# Tuning a minibinder against a PadR family regulator

A tyrosine sits on one helix of our target, a PadR family transcriptional regulator from Sulfolobaceae. It offers a binder both an aromatic ring to lean on and a hydroxyl group for hydrogen bonding.

Target sequence: MKGERMIILRGLLPVFVSFIIYKRGKRARAADIVKDLQCLYGKPIPKSLVFTTLKRLIRYGVVEKETDGNRTFYILNEDGEVFLIRHIEILKNLNVVIQKVIKEMENNG

Starting minibinder, 63 residues: GEREKRKRILRVIAPAIRQFGIDFEQSVLDDKKSSEKDKKIARLIMEAFAFFADDFLEIAANL

Predicted complex (target, then binder):
């Protein structure tokens, strides 16, 4: 059996990809996003999953695609920064609720 | 035993996560100050939480 690694949570991919673009100066190539995401998860991540996530972010107007010669860059725009901040804030609140549920179920067996 | 307890916890948490996303988007839709951009961002977050809920159900199924 292969070694244990962090499980890919698909529901977090939009916020993780947005965060990675943000950290790289709000402008990143897909290859750099894949690299950083793999570092975060500690395992290989399919490129198709990253491209699917980027397509969703573009569709929602939070990421823009820019071509500079033969290179493609993904830009986190102002709406994307708002998305990132709001999603992180909500995740913090959700974590509190989840911890309470876990404690209740562990105590009530 | 312990495996069944973890399955039950995940199966309780997943619907809560999904409902949390739905309720969040609804609060944005109900707020008269919300722009169309605010509503699009809220929809994206709600969809992400729906996938998150599915992630938890998948984990439970594989325990």
């Amino acid at each position: 059996m292969k070694g244990e690694r962090m499980i890919i949570l698909r529901g977090l991919l939009p916020v993780f990809v947005s965060f990675i673009i943000y950290k790289r100066g709000k402008r990143a190539r897909a290859a750099d996003i894949v690299k950083d995401l793999q570092c975060l998860y500690g395992k290989p991540i399919p490129k198709s999953l990253v491209f699917t996530t980027l397509k969703r972010l573009i569709r929602y107007g939070v990421v823009e695609k820019e071509t500079d010669g033969n290179r493609t860059f993904y830009i986190l725009n102002e709406d994307g920064e708002v998305f990132l901040i709001r999603h992180i804030e909500i995740l913090k609140n959700l974590n509190v609720v989840i911890q309470k549920v876990i404690k209740e179920m562990e105590n009530n067996g | 035993g312990e495996r069944e307890k973890r399955k039950r916890i995940l199966r309780v948490i997943a619907p809560a996560i999904r409902q949390f996303g739905i309720d969040f988007e609804q609060s944005v839709l109900d707020d008269k100050k919300s722009s169309e951009k605010d509503k699009k961002i809220a929809r994206l977050i709600m969809e992400a939480f729906a996938f998150f809920a599915d992630d938890f159900l998948e984990i439970a199924a594989n325990l």

That tyrosine is Y60. The binder's second helix surrounds it with K40, R43, L44 and E47, and also reaches the target's F83, H87 and a loop around L9. The binder's first helix follows a hydrophobic stripe on the target, running from I90 to M105.

Each variant below makes one or two swaps in the template, meaning the best design so far. All structures and binding changes are computed rather than measured, and reflect how a structure prediction model judges each interface.

## L44I

Variant L44I shows a predicted loss in affinity. The binder's L44, on helix 2, nestles among the target's Y60, V62 and F83. With isoleucine there, the model cannot place the binder with confidence, so there are no new contacts to compare. Isoleucine is the same size as leucine but branches closer to the backbone, which suggests that shape matters in this spot. L44 stays.

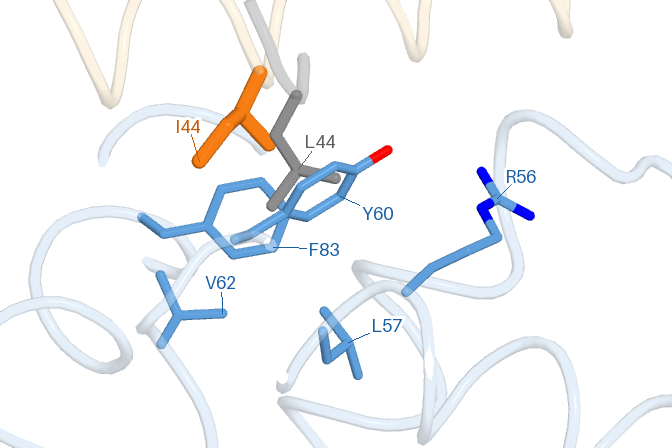
L44I beside the target's R56, Y60, V62 and F83, with the old side chain in gray, the new one in orange and target residues in blue. Dashes in these pictures mark polar contacts in a single prediction; the text goes by what most predictions agree on, which may be fewer bonds.

## F24H and F52L

The variant with F24H and F52L is predicted to be a better binder than the template. On helix 1, F24 touches the target's R86 and I90, while histidine keeps only I90. On helix 2, leucine retains the contacts F52 makes with the target's L9 and L12.

Elsewhere, the binder's D38 gains a salt bridge to target R86, and the binder's F56 meets target L9. Replacing F24 may free that arginine for a charged partner, but neither swap is tested alone, so neither can take the credit. Both enter the template.

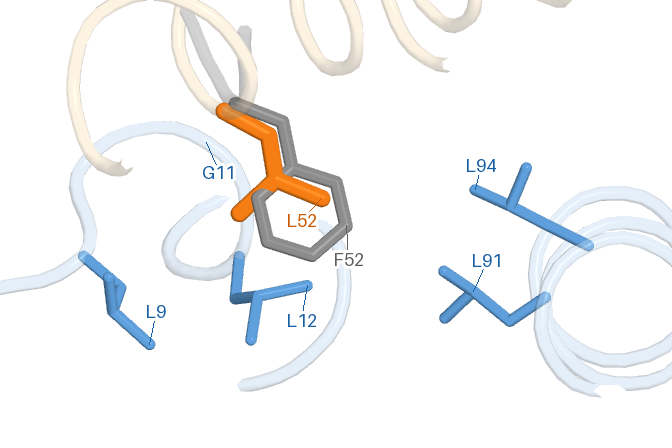
F52L among the target's L9, G11, L12, L91 and L94.

## F20N and L44V

Given F20N and L44V, the variant is expected to fall far short of the template in binding. The binder's F20 covers the target's I90 and L94, while L44 sits against target Y60, V62 and F83. After the swaps, no reliable bound arrangement emerges. Making one hydrophobic side chain polar and shortening another plausibly loosens both helices, though their shares of the damage cannot be separated. Neither swap is kept.

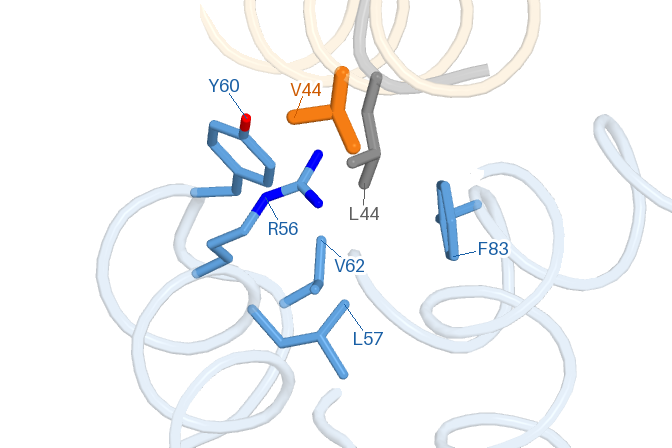
L44V with the target's R56, L57, Y60, V62 and F83.

## E58M

Checked in silico, E58M looks like a wash. E58, late in helix 2, touches the target's I7 and forms a salt bridge with its R10. Methionine makes no lasting contact with the target. The ion pair seems to add little, perhaps because water competes for charges at the edge of an interface. The template keeps E58.

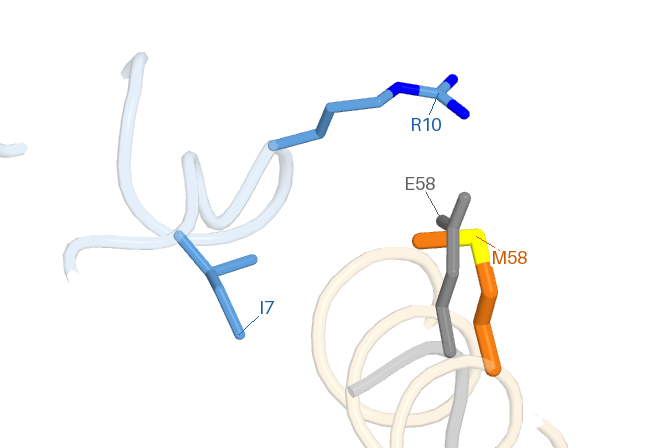
E58M near the target's I7 and R10.

## A48H

For variant A48H, the model predicts a drop in affinity. The small A48 on helix 2 only grazes the target's G11, P14, R56 and H87. Histidine presses against target P14, Y60 and F83 and hydrogen bonds to Y60.

The binder's K40 also gains a hydrogen bond to that tyrosine's backbone, but its R43 and E47 stop packing against the tyrosine. The larger side chain may be disturbing a good fit, so new contacts need not mean a better interface. Alanine stays.

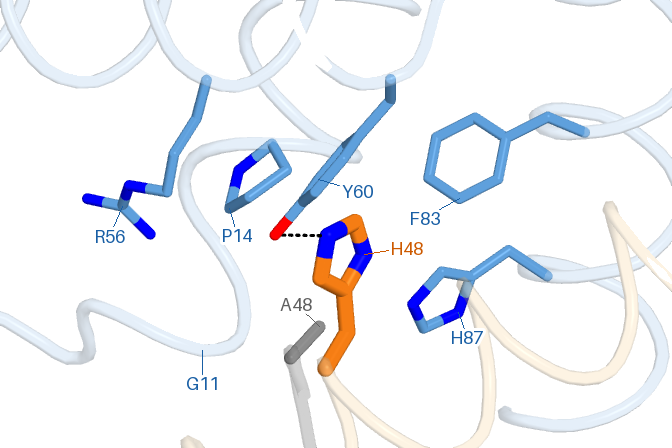
A48H surrounded by the target's G11, P14, R56, Y60, F83 and H87.

## M46K

The M46K variant is modelled to be about as good a binder as the template. Neither methionine nor lysine holds a contact with the target from this helix 2 position, which probably explains why adding a charge matters so little. The swap is not carried forward.

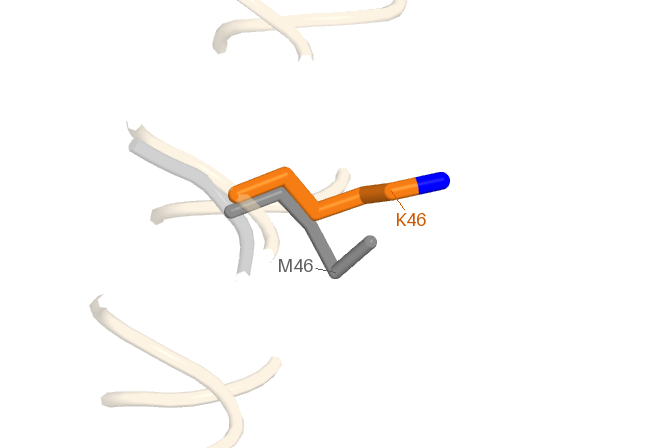
M46K, with no target residue close enough to be drawn.

## I17T

With I17T, the variant is expected to surpass the template in binding by a wide margin. I17 on helix 1 lies against the target's L94 and I98, and threonine keeps only L94. Meanwhile the binder's V12 reaches target V101 and its F20 reaches target V97, although its F56 leaves target L9.

Threonine is branched like isoleucine, but smaller and more polar. One reading is that less bulk lets helix 1 settle more closely along the hydrophobic stripe, though the contacts only partly explain so large a gain. I17T joins the template.

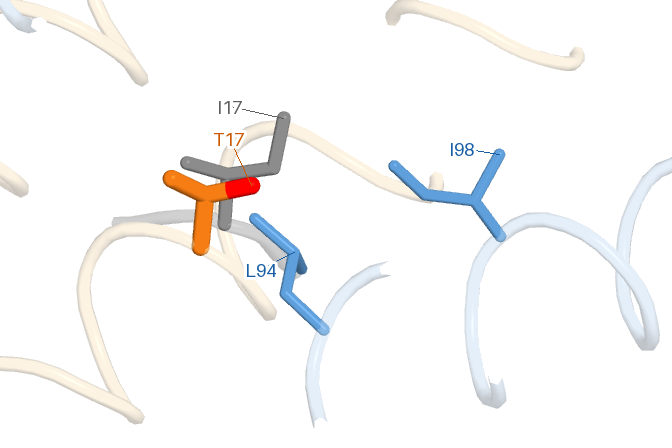
I17T next to the target's L94 and I98.

## R8K

In the computed comparison, R8K makes little difference. Arginine and lysine both rest against the target's M105 from early in helix 1. Each has a long, flexible stem and a positive tip, so they appear interchangeable here. The template retains R8.

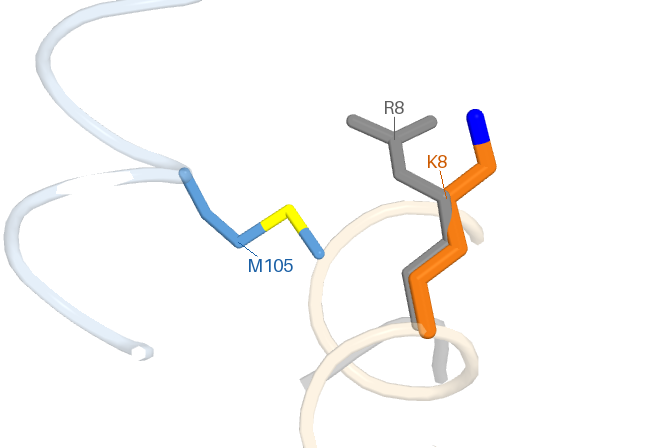
R8K beside the target's M105.

## I9V

Variant I9V brings essentially no change in predicted affinity. I9 on helix 1 contacts the target's V101, I102 and M105. Valine, one carbon shorter, gives up I102 and holds on to the rest, which suggests that this end of the stripe tolerates a slightly smaller hydrophobic partner. I9 remains.

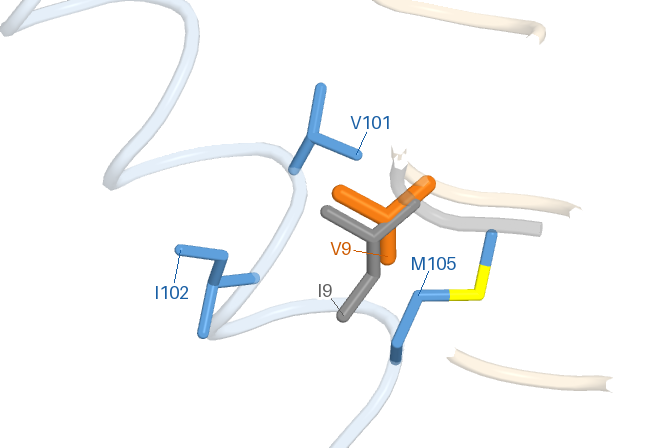
I9V facing the target's V101, I102 and M105.

## F20W

The F20W variant is predicted to be a far worse binder than the template. F20 on helix 1 now fits among the target's I90, N93, L94 and V97. Tryptophan keeps all but I90, and farther along the helix the binder's I9 loses target V101. The larger double ring may be levering the helix out of position. Phenylalanine stays.

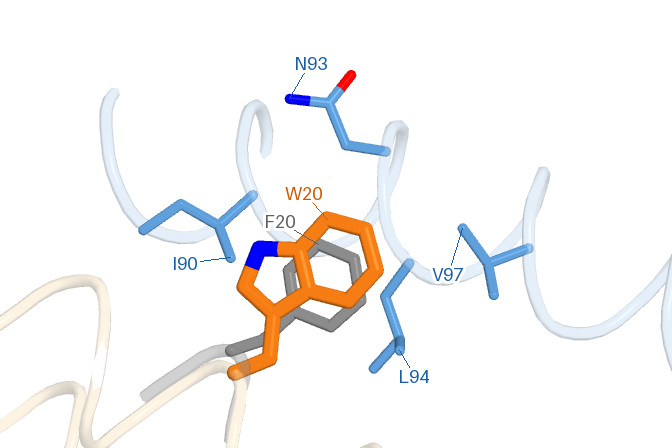
F20W among the target's I90, N93, L94 and V97.

## R43M

Given R43M, the variant is expected to roughly equal the template in binding. R43 on helix 2 leans on the target's Y60, and methionine does the same. This contact seems to depend more on a long side chain lying against the tyrosine than on a positive charge. The template is unchanged.

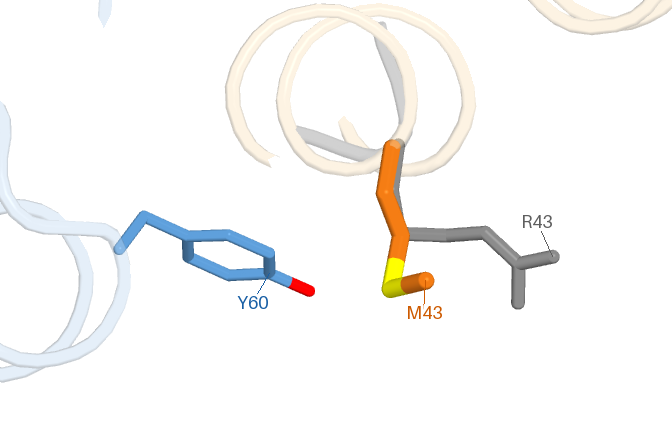
R43M alongside the target's Y60.

## F51E

Checked in silico, F51E looks like an upgrade. F51 on helix 2 rests against the target's R10 and R56. Glutamate trades that packing for a salt bridge with R56, while the binder's L44 loses touch with target V62. An aromatic ring can sit comfortably against arginine, but a negative charge appears to suit this positive patch better. F51E goes into the template.

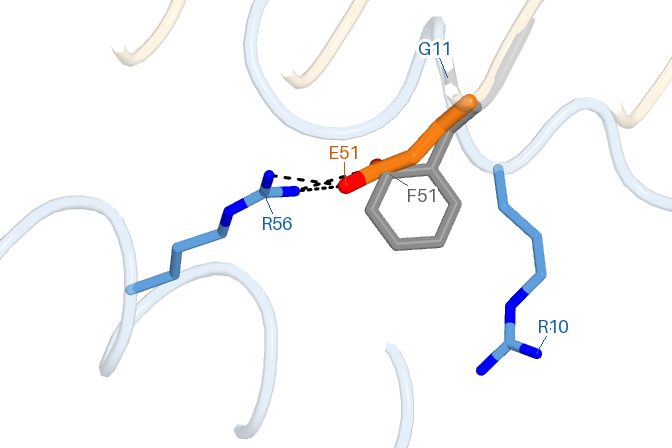
F51E with the target's R10, G11 and R56.

## I13Y

Variant I13Y shows a large loss in predicted affinity. I13 on helix 1 meets the target's I98 and V101. Tyrosine keeps I98 but exchanges V101 for I102, and the binder's I9 loses V101 as well. As with F20W, a bulky ring seems to shift helix 1 along the stripe. I13 is retained.

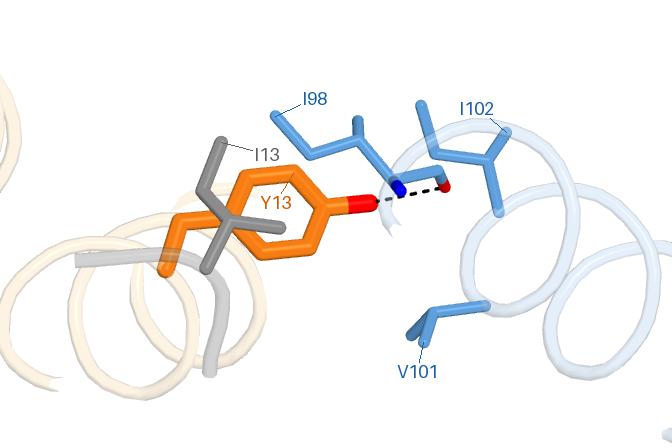
I13Y against the target's I98, V101 and I102.

## A16W

The A16W variant is computed to bind about as well as the template. A16 on helix 1 just brushes the target's V97, and tryptophan makes fuller contact with it. There is apparently room for a large ring here, perhaps because the position lies at the rim of the interface, but no clear benefit follows. A16 stays.

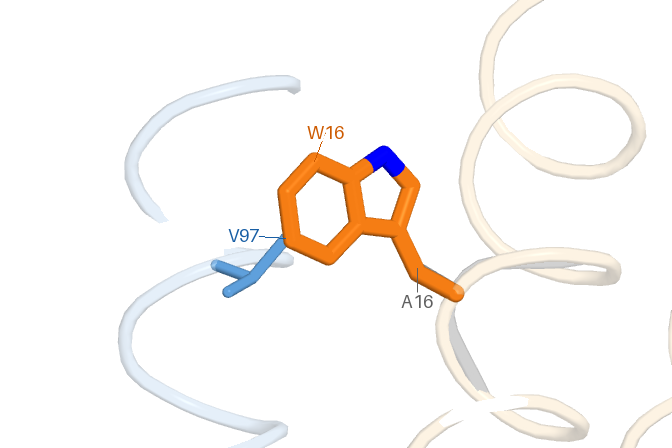
A16W near the target's V97.

## F20W and H24Y

With F20W and H24Y together on helix 1, binding is expected to fall well below the template's. Tryptophan again loses the target's I90, while tyrosine touches I90 just as histidine does. The binder's I45 also picks up target I90, but its I9 and V12 both part from target V101.

F20W fares similarly alone on an earlier template, so it is the likelier cause, and the effect of H24Y itself is unknown. Neither swap is kept.

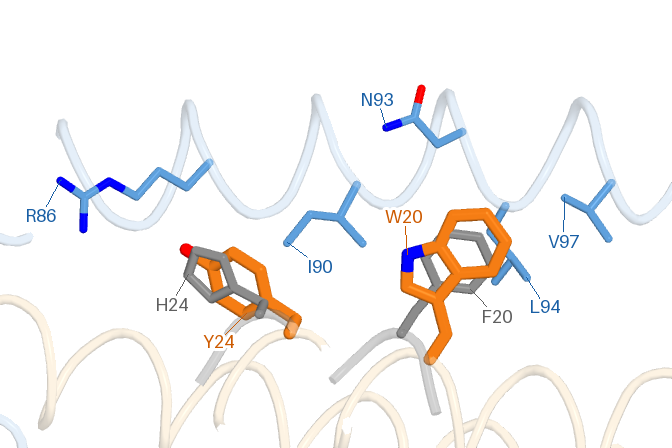
F20W and H24Y with the target's R86, I90, N93, L94 and V97.

## K37Y

In the model, K37Y looks like a downgrade. K37, near the start of helix 2, lies against the target's D79 and forms a salt bridge with it. Tyrosine still touches D79 but has no positive charge to offer. The missing ion pair is the likely cost, and a contact gained between the binder's R8 and target M105 does not make up for it. K37 stays.

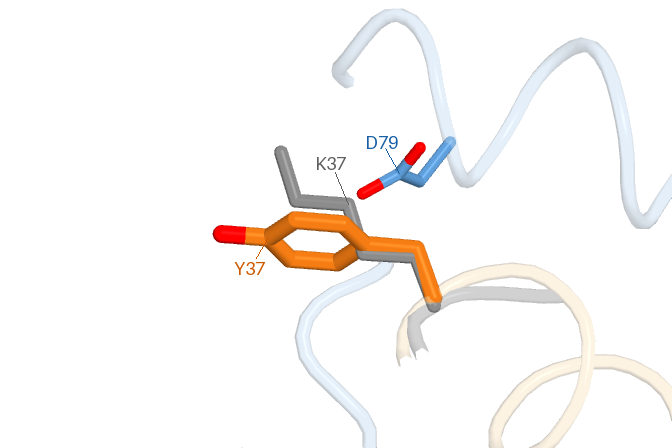
K37Y beside the target's D79.

## The final design: I17T, F24H, F51E and F52L

The best design overall carries I17T, F24H, F51E and F52L. It is predicted to bind far better than the starting design, and its interface is modelled with confidence.

Final sequence: GEREKRKRILRVIAPATRQFGIDHEQSVLDDKKSSEKDKKIARLIMEAFAELADDFLEIAANL

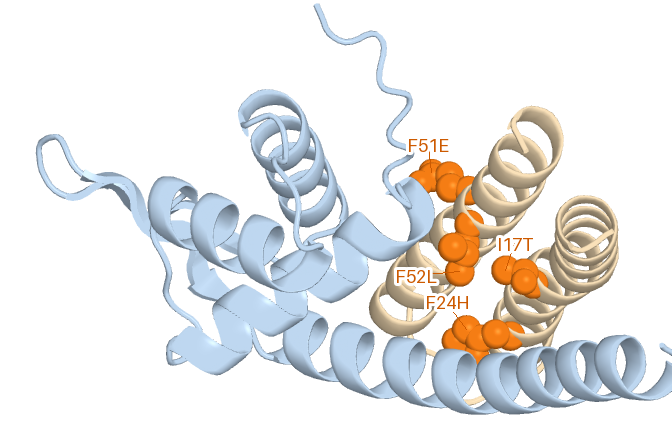
The whole final complex, with the target in pale blue, the binder in pale orange and the side chains that differ from the start as orange spheres.

## What this target wants from a binder

Along the target's stripe from I90 to M105, the predictions favor hydrophobic side chains of carefully matched size. Binder helix 1 supplies aliphatic residues at 9, 12 and 13 and a phenylalanine at 20, with the smaller threonine preferred over isoleucine at 17. Tyrosine at 13 and tryptophan at 20 are best avoided.

On helix 2, the favored design sets I41, L44, I45 and F49 against the target surface formed by Y60, F83, H87 and their neighbors. The predictions prefer leucine to isoleucine at binder position 44, and alanine to histidine at 48. The binder's L52, on the target's loop, and H24, on target I90, are favored as a pair.

Around this core, the modelled interface matches charges: binder K37 with target D79, binder D38 with target R86, and binder E47 and E51 with target R56. Single swaps support a positive side chain at 37 and a negative one at 51 over the aromatic alternatives. Binder E47 also hydrogen bonds to target Y60, and binder D55 to the backbone of target R10 and G11, though no swap tests either. Binder positions 8, 9, 16, 43, 46 and 58 tolerate the swaps tried with little predicted effect.